The target is a two-component regulator propeller domain-containing protein from Cyanophyceae.

Target sequence (its residues carry no prefix): MRSLLAINRDESEQVWVGTSQGLYIGNVDNWELIPELENRVITALVWDRNNSSLWVGTDRGLFCLLSQGNSWKINEFNIHNSGLGANRVTALTISTGEHKETKLWVGTPSGLSCYTY

Starting antibody Fv (heavy chain H: and light chain L:, each numbered sequentially): VH: EVQLQESGPSLVKPSQTLSLTCSVTGDFGTKYNWSWIRKFPGNKLEYMGYINSNEGTYYHPSLKSRISITRDTSKNQYYLQLNSVTTEDTATYYCARYPDDYWGQGTSVTVSS VL: DIVLTQSPATLSVTPGDSVSLSCRASQSVYDELHWYQQKSHESPRLLIKYAKTLQSGIPSRFSGSGSGTDFTLSINSVETEDFGMYFCQQNSTLPLTFGGGTKLEIK

Structure prediction before any mutation:
Amino acid sequence: MRSLLAINRDESEQVWVGTSQGLYIGNVDNWELIPELENRVITALVWDRNNSSLWVGTDRGLFCLLSQGNSWKINEFNIHNSGLGANRVTALTISTGEHKETKLWVGTPSGLSCYTY
Amino acid sequence: EVQLQESGPSLVKPSQTLSLTCSVTGDFGTKYNWSWIRKFPGNKLEYMGYINSNEGTYYHPSLKSRISITRDTSKNQYYLQLNSVTTEDTATYYCARYPDDYWGQGTSVTVSS
Amino acid sequence: DIVLTQSPATLSVTPGDSVSLSCRASQSVYDELHWYQQKSHESPRLLIKYAKTLQSGIPSRFSGSGSGTDFTLSINSVETEDFGMYFCQQNSTLPLTFGGGTKLEIK
Repeated sequence: MRSLLAINRDESEQVWVGTSQGLYIGNVDNWELIPELENRVITALVWDRNNSSLWVGTDRGLFCLLSQGNSWKINEFNIHNSGLGANRVTALTISTGEHKETKLWVGTPSGLSCYTY
Repeated sequence: EVQLQESGPSLVKPSQTLSLTCSVTGDFGTKYNWSWIRKFPGNKLEYMGYINSNEGTYYHPSLKSRISITRDTSKNQYYLQLNSVTTEDTATYYCARYPDDYWGQGTSVTVSS
Repeated sequence: DIVLTQSPATLSVTPGDSVSLSCRASQSVYDELHWYQQKSHESPRLLIKYAKTLQSGIPSRFSGSGSGTDFTLSINSVETEDFGMYFCQQNSTLPLTFGGGTKLEIK
């Protein structure tokens, strides 16, 4: 177990667990693997409340899980389709600017990037 | 059903600019990276760089001061420009669509006085 | 830069033999390792992507294995059309790098 994130949604607590073998979502009783992230080492998790999305750093790409009702739209970001210098993400955090803009900070072995959205 | 074809000069003098064109038949879609790769004498391959769907570019650090990759979607073409060439830039140049397995046939470029 | 070291540099075999080609990375590239074949006077052709996934249209006698730093391309019962150069290429970290190649030639 490498990372843990709890959010409250629809009157229930959702817990996200990042492991060396993928990403799980669940509650006290039930856990479900996110198939698209199976066998990836999850290195960072951060929740973007304003966009109802989960940012997931892995050893092989950065992922955004966008909430769509009872499911998730999953977008992958990597060295080929983004400004990432390496597919290994080592750290993630979110900050809010003075104009309420969201900034995603991404650490990789190649350096630190900031994405405003 | 995608085809790529390189075109340009086969001989360039030192200090000049090498300009190559990749013409694409078929899907010149915006979801791909449009790459240039070169193969030196002795079979060494170098990934030079690409241009992506948002006209973002990546260039190999050793080439960053001299390389430019651009595209013209109206012509289904993308281009390599390499400034200030030397004899060490002598190679076969390939264009390729990445991540898929579509490569041009390659064009041999010699840099010589 | 991630250095990919291929061995052997040359492999001489008789058609029908089974062979293994090695690619070793200077640091982990996880499963982001691709194999290409290049015959004389041809462009490279993708054989295996993500270490183990056979590209569409490639004969099943080709297979890939490994993860992390050590990777193998295997050819079961080499055919005369298989002679040529084989390159590994990592897709984990920029700059993208290729191995030095293994020449597969007829004995």

Everything said here about structures and binding comes from computational prediction, and none of it is measured.

Incorporating H:Y50L, in CDR-H2, is predicted to reduce affinity. The swap replaces an aromatic ring and its hydroxyl with a branched aliphatic group. Neither the starting design nor the mutant has a reliable placement on the target, so no particular contact can be blamed. The starting design remains the parent sequence.

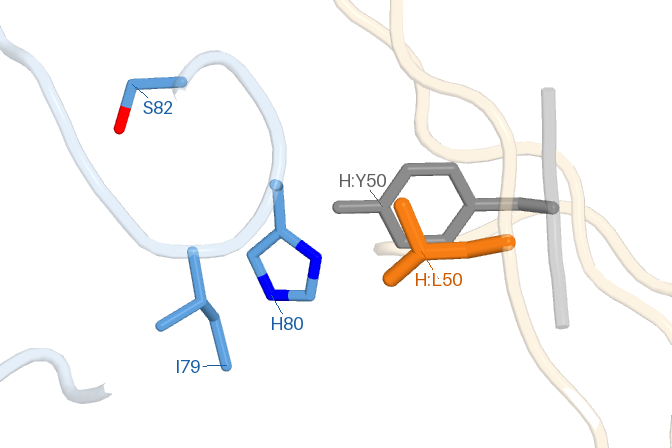
H:Y50L is shown near target I79, H80 and S82, with the old side chain gray, the new one orange and target residues blue, as in all the close-ups. These views use one predicted model apiece and draw its polar contacts as dashes; the text counts only contacts that most of the models share.

If L:E32Q in CDR-L1 and L:T93F in CDR-L3 are introduced, the computed verdict for binding is impairment. One swap removes a negative charge and the other adds a large ring. The binding mode stays uncertain and their effects cannot be separated, so both are dropped.

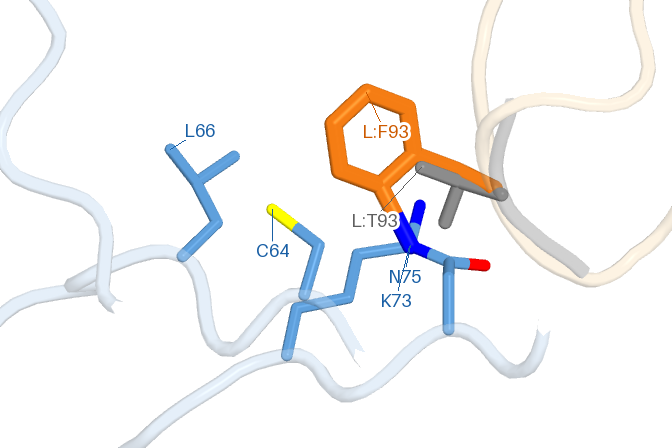
L:T93F appears with target C64, L66, K73 and N75, the old binder laid onto the new pose.

Carrying L:D31F, the modelled complex appears less stable than with the parent sequence. A small acidic residue in CDR-L1 becomes a bulky hydrophobic one. Without a trustworthy pose, we cannot tell whether the lost charge or the added bulk matters, and the aspartate stays.

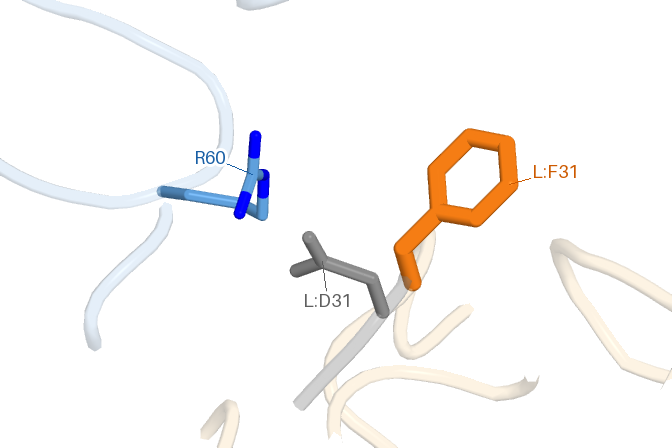
L:D31F is shown beside target R60.

Incorporating L:N91Y, in CDR-L3, is expected to lower affinity. Tyrosine can still hydrogen bond, but it needs much more room than asparagine. The antibody finds no dependable orientation, and the swap is set aside.

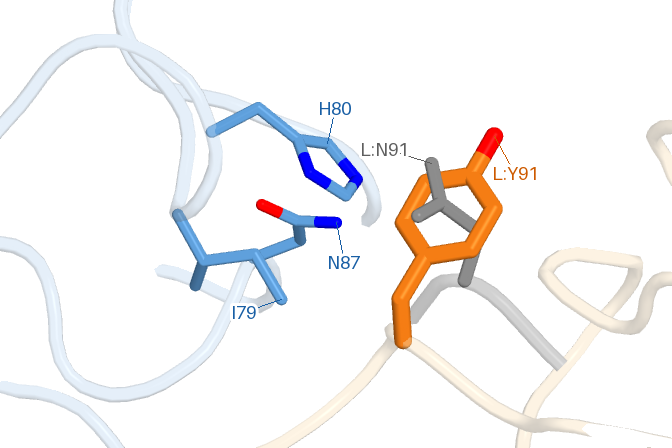
L:N91Y is shown with target I79, H80 and N87.

If L:N91R is introduced at the same position, the predicted verdict is weaker binding. Arginine brings a long, positively charged side chain, and the docking remains unresolved. Both replacements are larger than asparagine, which may suggest limited space, though no contact confirms it. The parent sequence is kept.

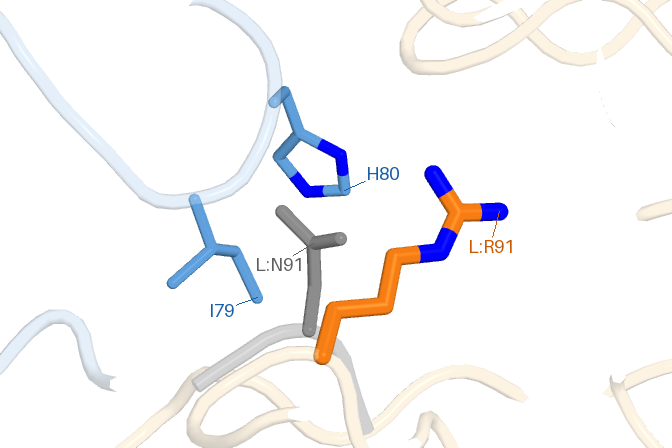
L:N91R is shown with target I79 and H80.

With L:S92Y, one residue further along CDR-L3, the predicted complex looks less stable than that of the parent sequence. The hydroxyl survives, but now sits at the end of a large ring. There is no well-defined interface to explain the loss, and serine is retained.

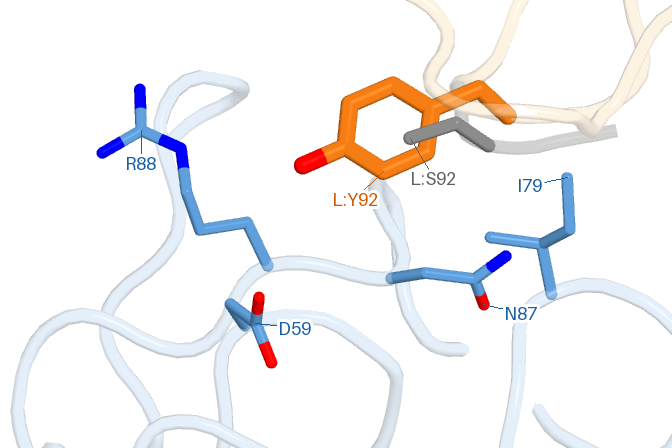
L:S92Y appears among target D59, I79, N87 and R88.

Incorporating L:S92N is predicted to weaken binding. This is a milder change, from a small hydroxyl to a modest polar amide, so aromatic bulk cannot be the whole difficulty at this position. The pose is still uncertain, and the mutant is discarded.

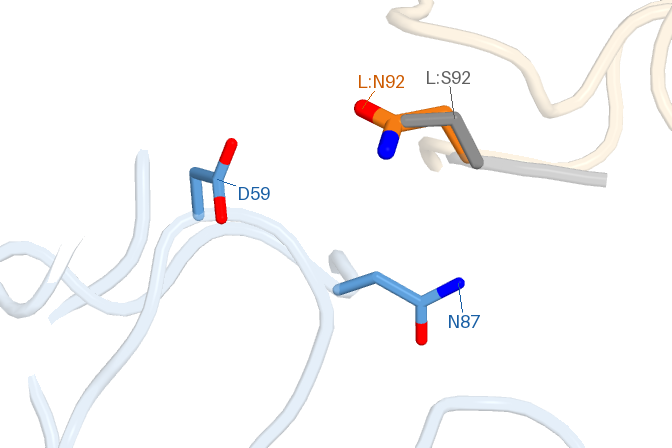
L:S92N is shown with target D59 and N87.

If H:Y98R is introduced in CDR-H3, the modelled verdict for binding is impairment. The short loop gives up an aromatic surface and gains a flexible, charged side chain. No credible binding mode emerges to account for the result, and the tyrosine stays.

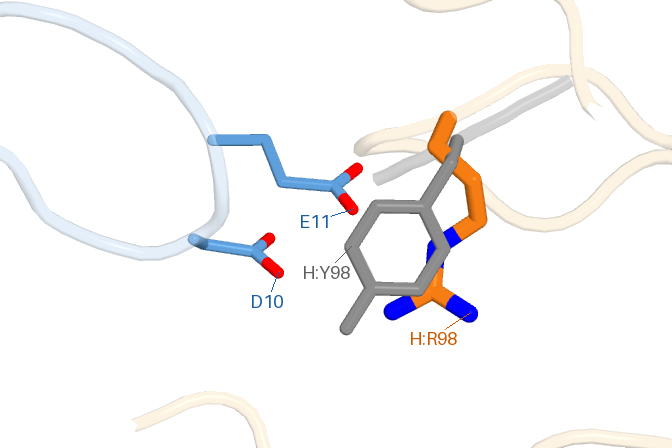
H:Y98R appears with target D10 and E11, the old binder laid onto the new pose.

Carrying H:N33A in CDR-H1 and L:S92D in CDR-L3, the computed complex appears less stable than with the parent sequence. The heavy chain loses a hydrogen-bonding amide while the light chain gains a negative charge. With the placement unsettled, either could be responsible, and neither is kept.

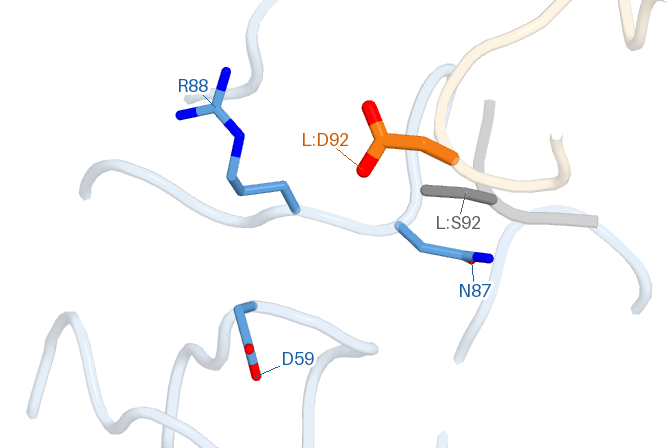
L:S92D is shown with target D59, N87 and R88.

Incorporating L:S92F is expected to reduce affinity. Phenylalanine offers a purely hydrophobic ring, and the mutant again lacks a reliable pose. Aromatic, amide and acidic replacements at L:92 all appear in poorer designs, the acid only as part of a pair. A preference for a small residue is plausible, and serine remains.

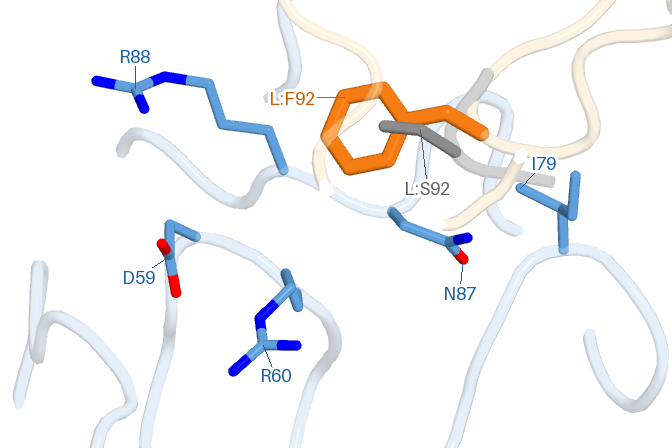
L:S92F appears among target D59, R60, I79, N87 and R88.

If H:Y50S in CDR-H2 and L:T93L in CDR-L3 are introduced, the predicted verdict is poorer binding. One position shrinks sharply while the other becomes larger and more hydrophobic. No dependable contacts tell us which swap matters, so the pair is dropped without a judgment on either alone.

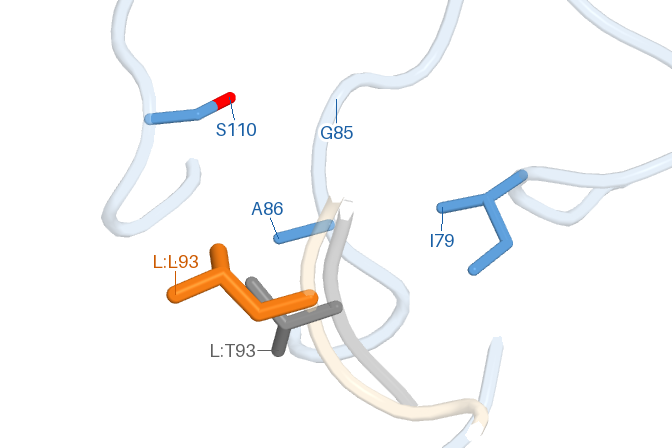
L:T93L is shown with target I79, G85, A86 and S110.

With H:Y98Q in CDR-H3 and L:N91S in CDR-L3, the modelled complex looks less stable than that of the parent sequence. Both swaps put in smaller polar residues, and the orientation remains in doubt. Shrinking L:91 is no remedy in this combination, although the lost heavy-chain ring clouds the comparison. Neither swap is retained.

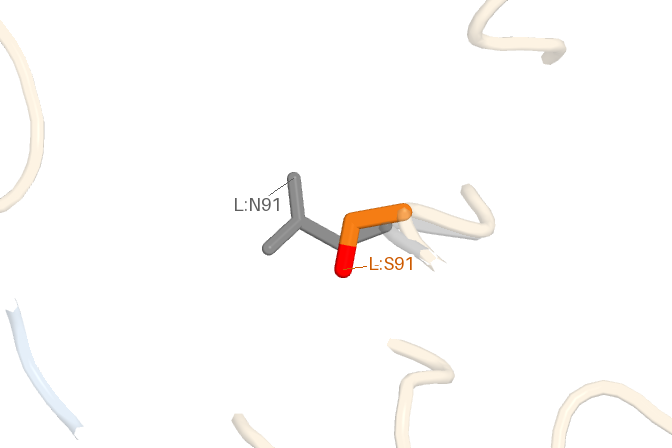
L:N91S is shown with the old binder laid onto the new pose and no target residue near enough to draw.

Incorporating H:G56N in CDR-H2 together with L:N91Y in CDR-L3 is predicted to lower affinity. Replacing glycine restricts the backbone, and it does not rescue the tyrosine swap seen earlier. No firm interface is available to interpret, and the parent sequence is still the starting design.

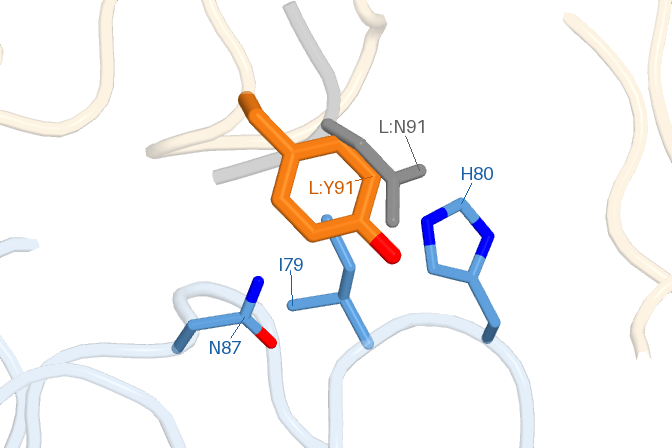
L:N91Y is drawn with target I79, H80 and N87.

If L:T93M is introduced in CDR-L3, the computed verdict for binding is improvement. With threonine there is no reliable pose, whereas the mutant settles onto the target with L:M93 resting against A86 and P109. Both offer small nonpolar surfaces, and a long, flexible, unbranched side chain probably reaches and adapts to them better than threonine can. Phenylalanine and leucine appear here only in poorer double mutants, so we cannot say whether methionine is uniquely suitable. This mutant becomes the parent sequence.

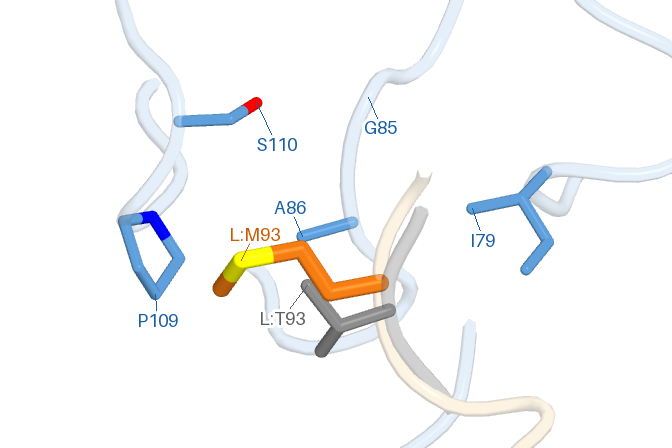
L:T93M appears among target I79, G85, A86, P109 and S110.

Carrying H:N33S in CDR-H1 and H:Y50T in CDR-H2, the predicted complex appears more stable than with the parent sequence. Before the swaps, H:N33 lies against target H80 and hydrogen bonds to both its side chain and its backbone. H:Y50 also leans on H80 and hydrogen bonds to the backbone of I79 and H80. Afterwards, H:S33 keeps the packing and the side-chain hydrogen bond, while H:T50 has no persistent contact with the target.

Meanwhile, L:Y30 gains contact with target D59 and R60. Smaller heavy-chain residues may let the antibody seat itself differently, bringing CDR-L1 closer. The earlier leucine and serine mutants at H:50 lack L:M93 and fare worse, so any benefit of shrinking this position probably depends on context. Neither swap can take the credit alone, and both pass into the parent sequence.

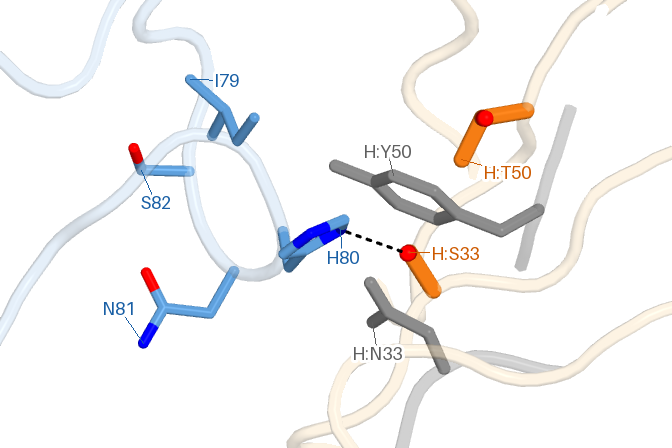
H:N33S and H:Y50T are shown with target I79, H80, N81 and S82.

Incorporating L:Y30T, in CDR-L1, is predicted to boost affinity. The tyrosine sits against target D59, R60 and R88 and hydrogen bonds to R88. Threonine keeps the contacts with D59 and R60 but gives up R88 altogether, so the contacts alone do not explain the gain. Perhaps a compact polar residue fits beside this charged patch more easily than a large ring. The swap joins the parent sequence.

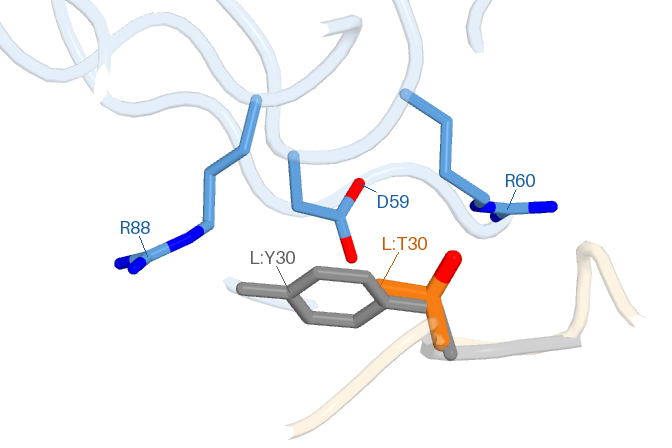
L:Y30T is shown with target D59, R60 and R88.

If L:D31N is introduced next door in CDR-L1, the modelled verdict for binding is essentially no change. Aspartate lies against target R60 and forms a salt bridge with it. Asparagine, similar in shape but neutral, keeps the packing and loses the bridge. The charge therefore seems to add little here. Together with the poorer phenylalanine mutant, made before there is a firm pose, this hints that size and polarity matter more. The parent sequence keeps L:D31.

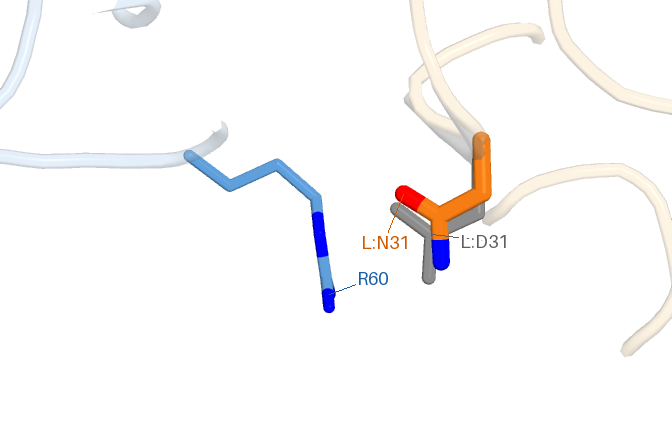
L:D31N is shown beside target R60.

The best design overall carries H:N33S, H:Y50T, L:Y30T and L:T93M. It is predicted to bind far better than the starting design, and its modelled interface is well defined.

Final sequence: VH: EVQLQESGPSLVKPSQTLSLTCSVTGDFGTKYSWSWIRKFPGNKLEYMGTINSNEGTYYHPSLKSRISITRDTSKNQYYLQLNSVTTEDTATYYCARYPDDYWGQGTSVTVSS VL: DIVLTQSPATLSVTPGDSVSLSCRASQSVTDELHWYQQKSHESPRLLIKYAKTLQSGIPSRFSGSGSGTDFTLSINSVETEDFGMYFCQQNSMLPLTFGGGTKLEIK

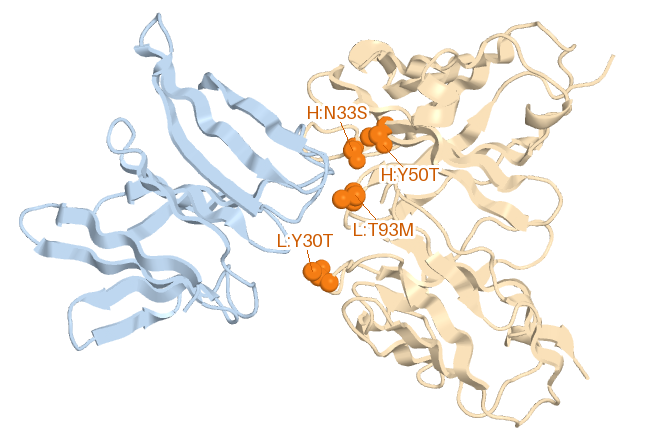
The whole final complex is shown with the target pale blue, the binder pale orange and the side chains that differ from the start as orange spheres.

The predictions favor a binder that surrounds target H80 and grips the loops nearby. H:S33 and L:N91, both compact and polar, hydrogen bond to that histidine, while H:Y98, H:P99 and L:L96 supply aromatic and aliphatic packing. Much of the remaining recognition uses the CDR-L3 backbone, which hydrogen bonds to target N87 at L:N91 and L:S92, and to target G85 at L:L94. That loop is also where hydrophobic side chains are favored, with L:L94 against I79 and G85, and a flexible L:M93 against A86 and P109. This methionine is the swap that first yields a convincing pose.

Around target D59 and R60, the predictions favor small polar residues: threonine at L:30 and either aspartate or asparagine at L:31. L:E32 adds packing against R60 and N87 and a hydrogen bond to N87. At H:50, threonine does well alongside H:S33 despite making no lasting contact.

The predictions disfavor tyrosine at L:30 and, more tentatively, phenylalanine at L:31, larger residues at L:91 and L:92, and replacement of H:Y98, since those latter swaps are tested only in designs without a firm pose. Extra hydrogen bonds and salt bridges are not worth pursuing for their own sake, because designs here shed them and are predicted to bind as well or better.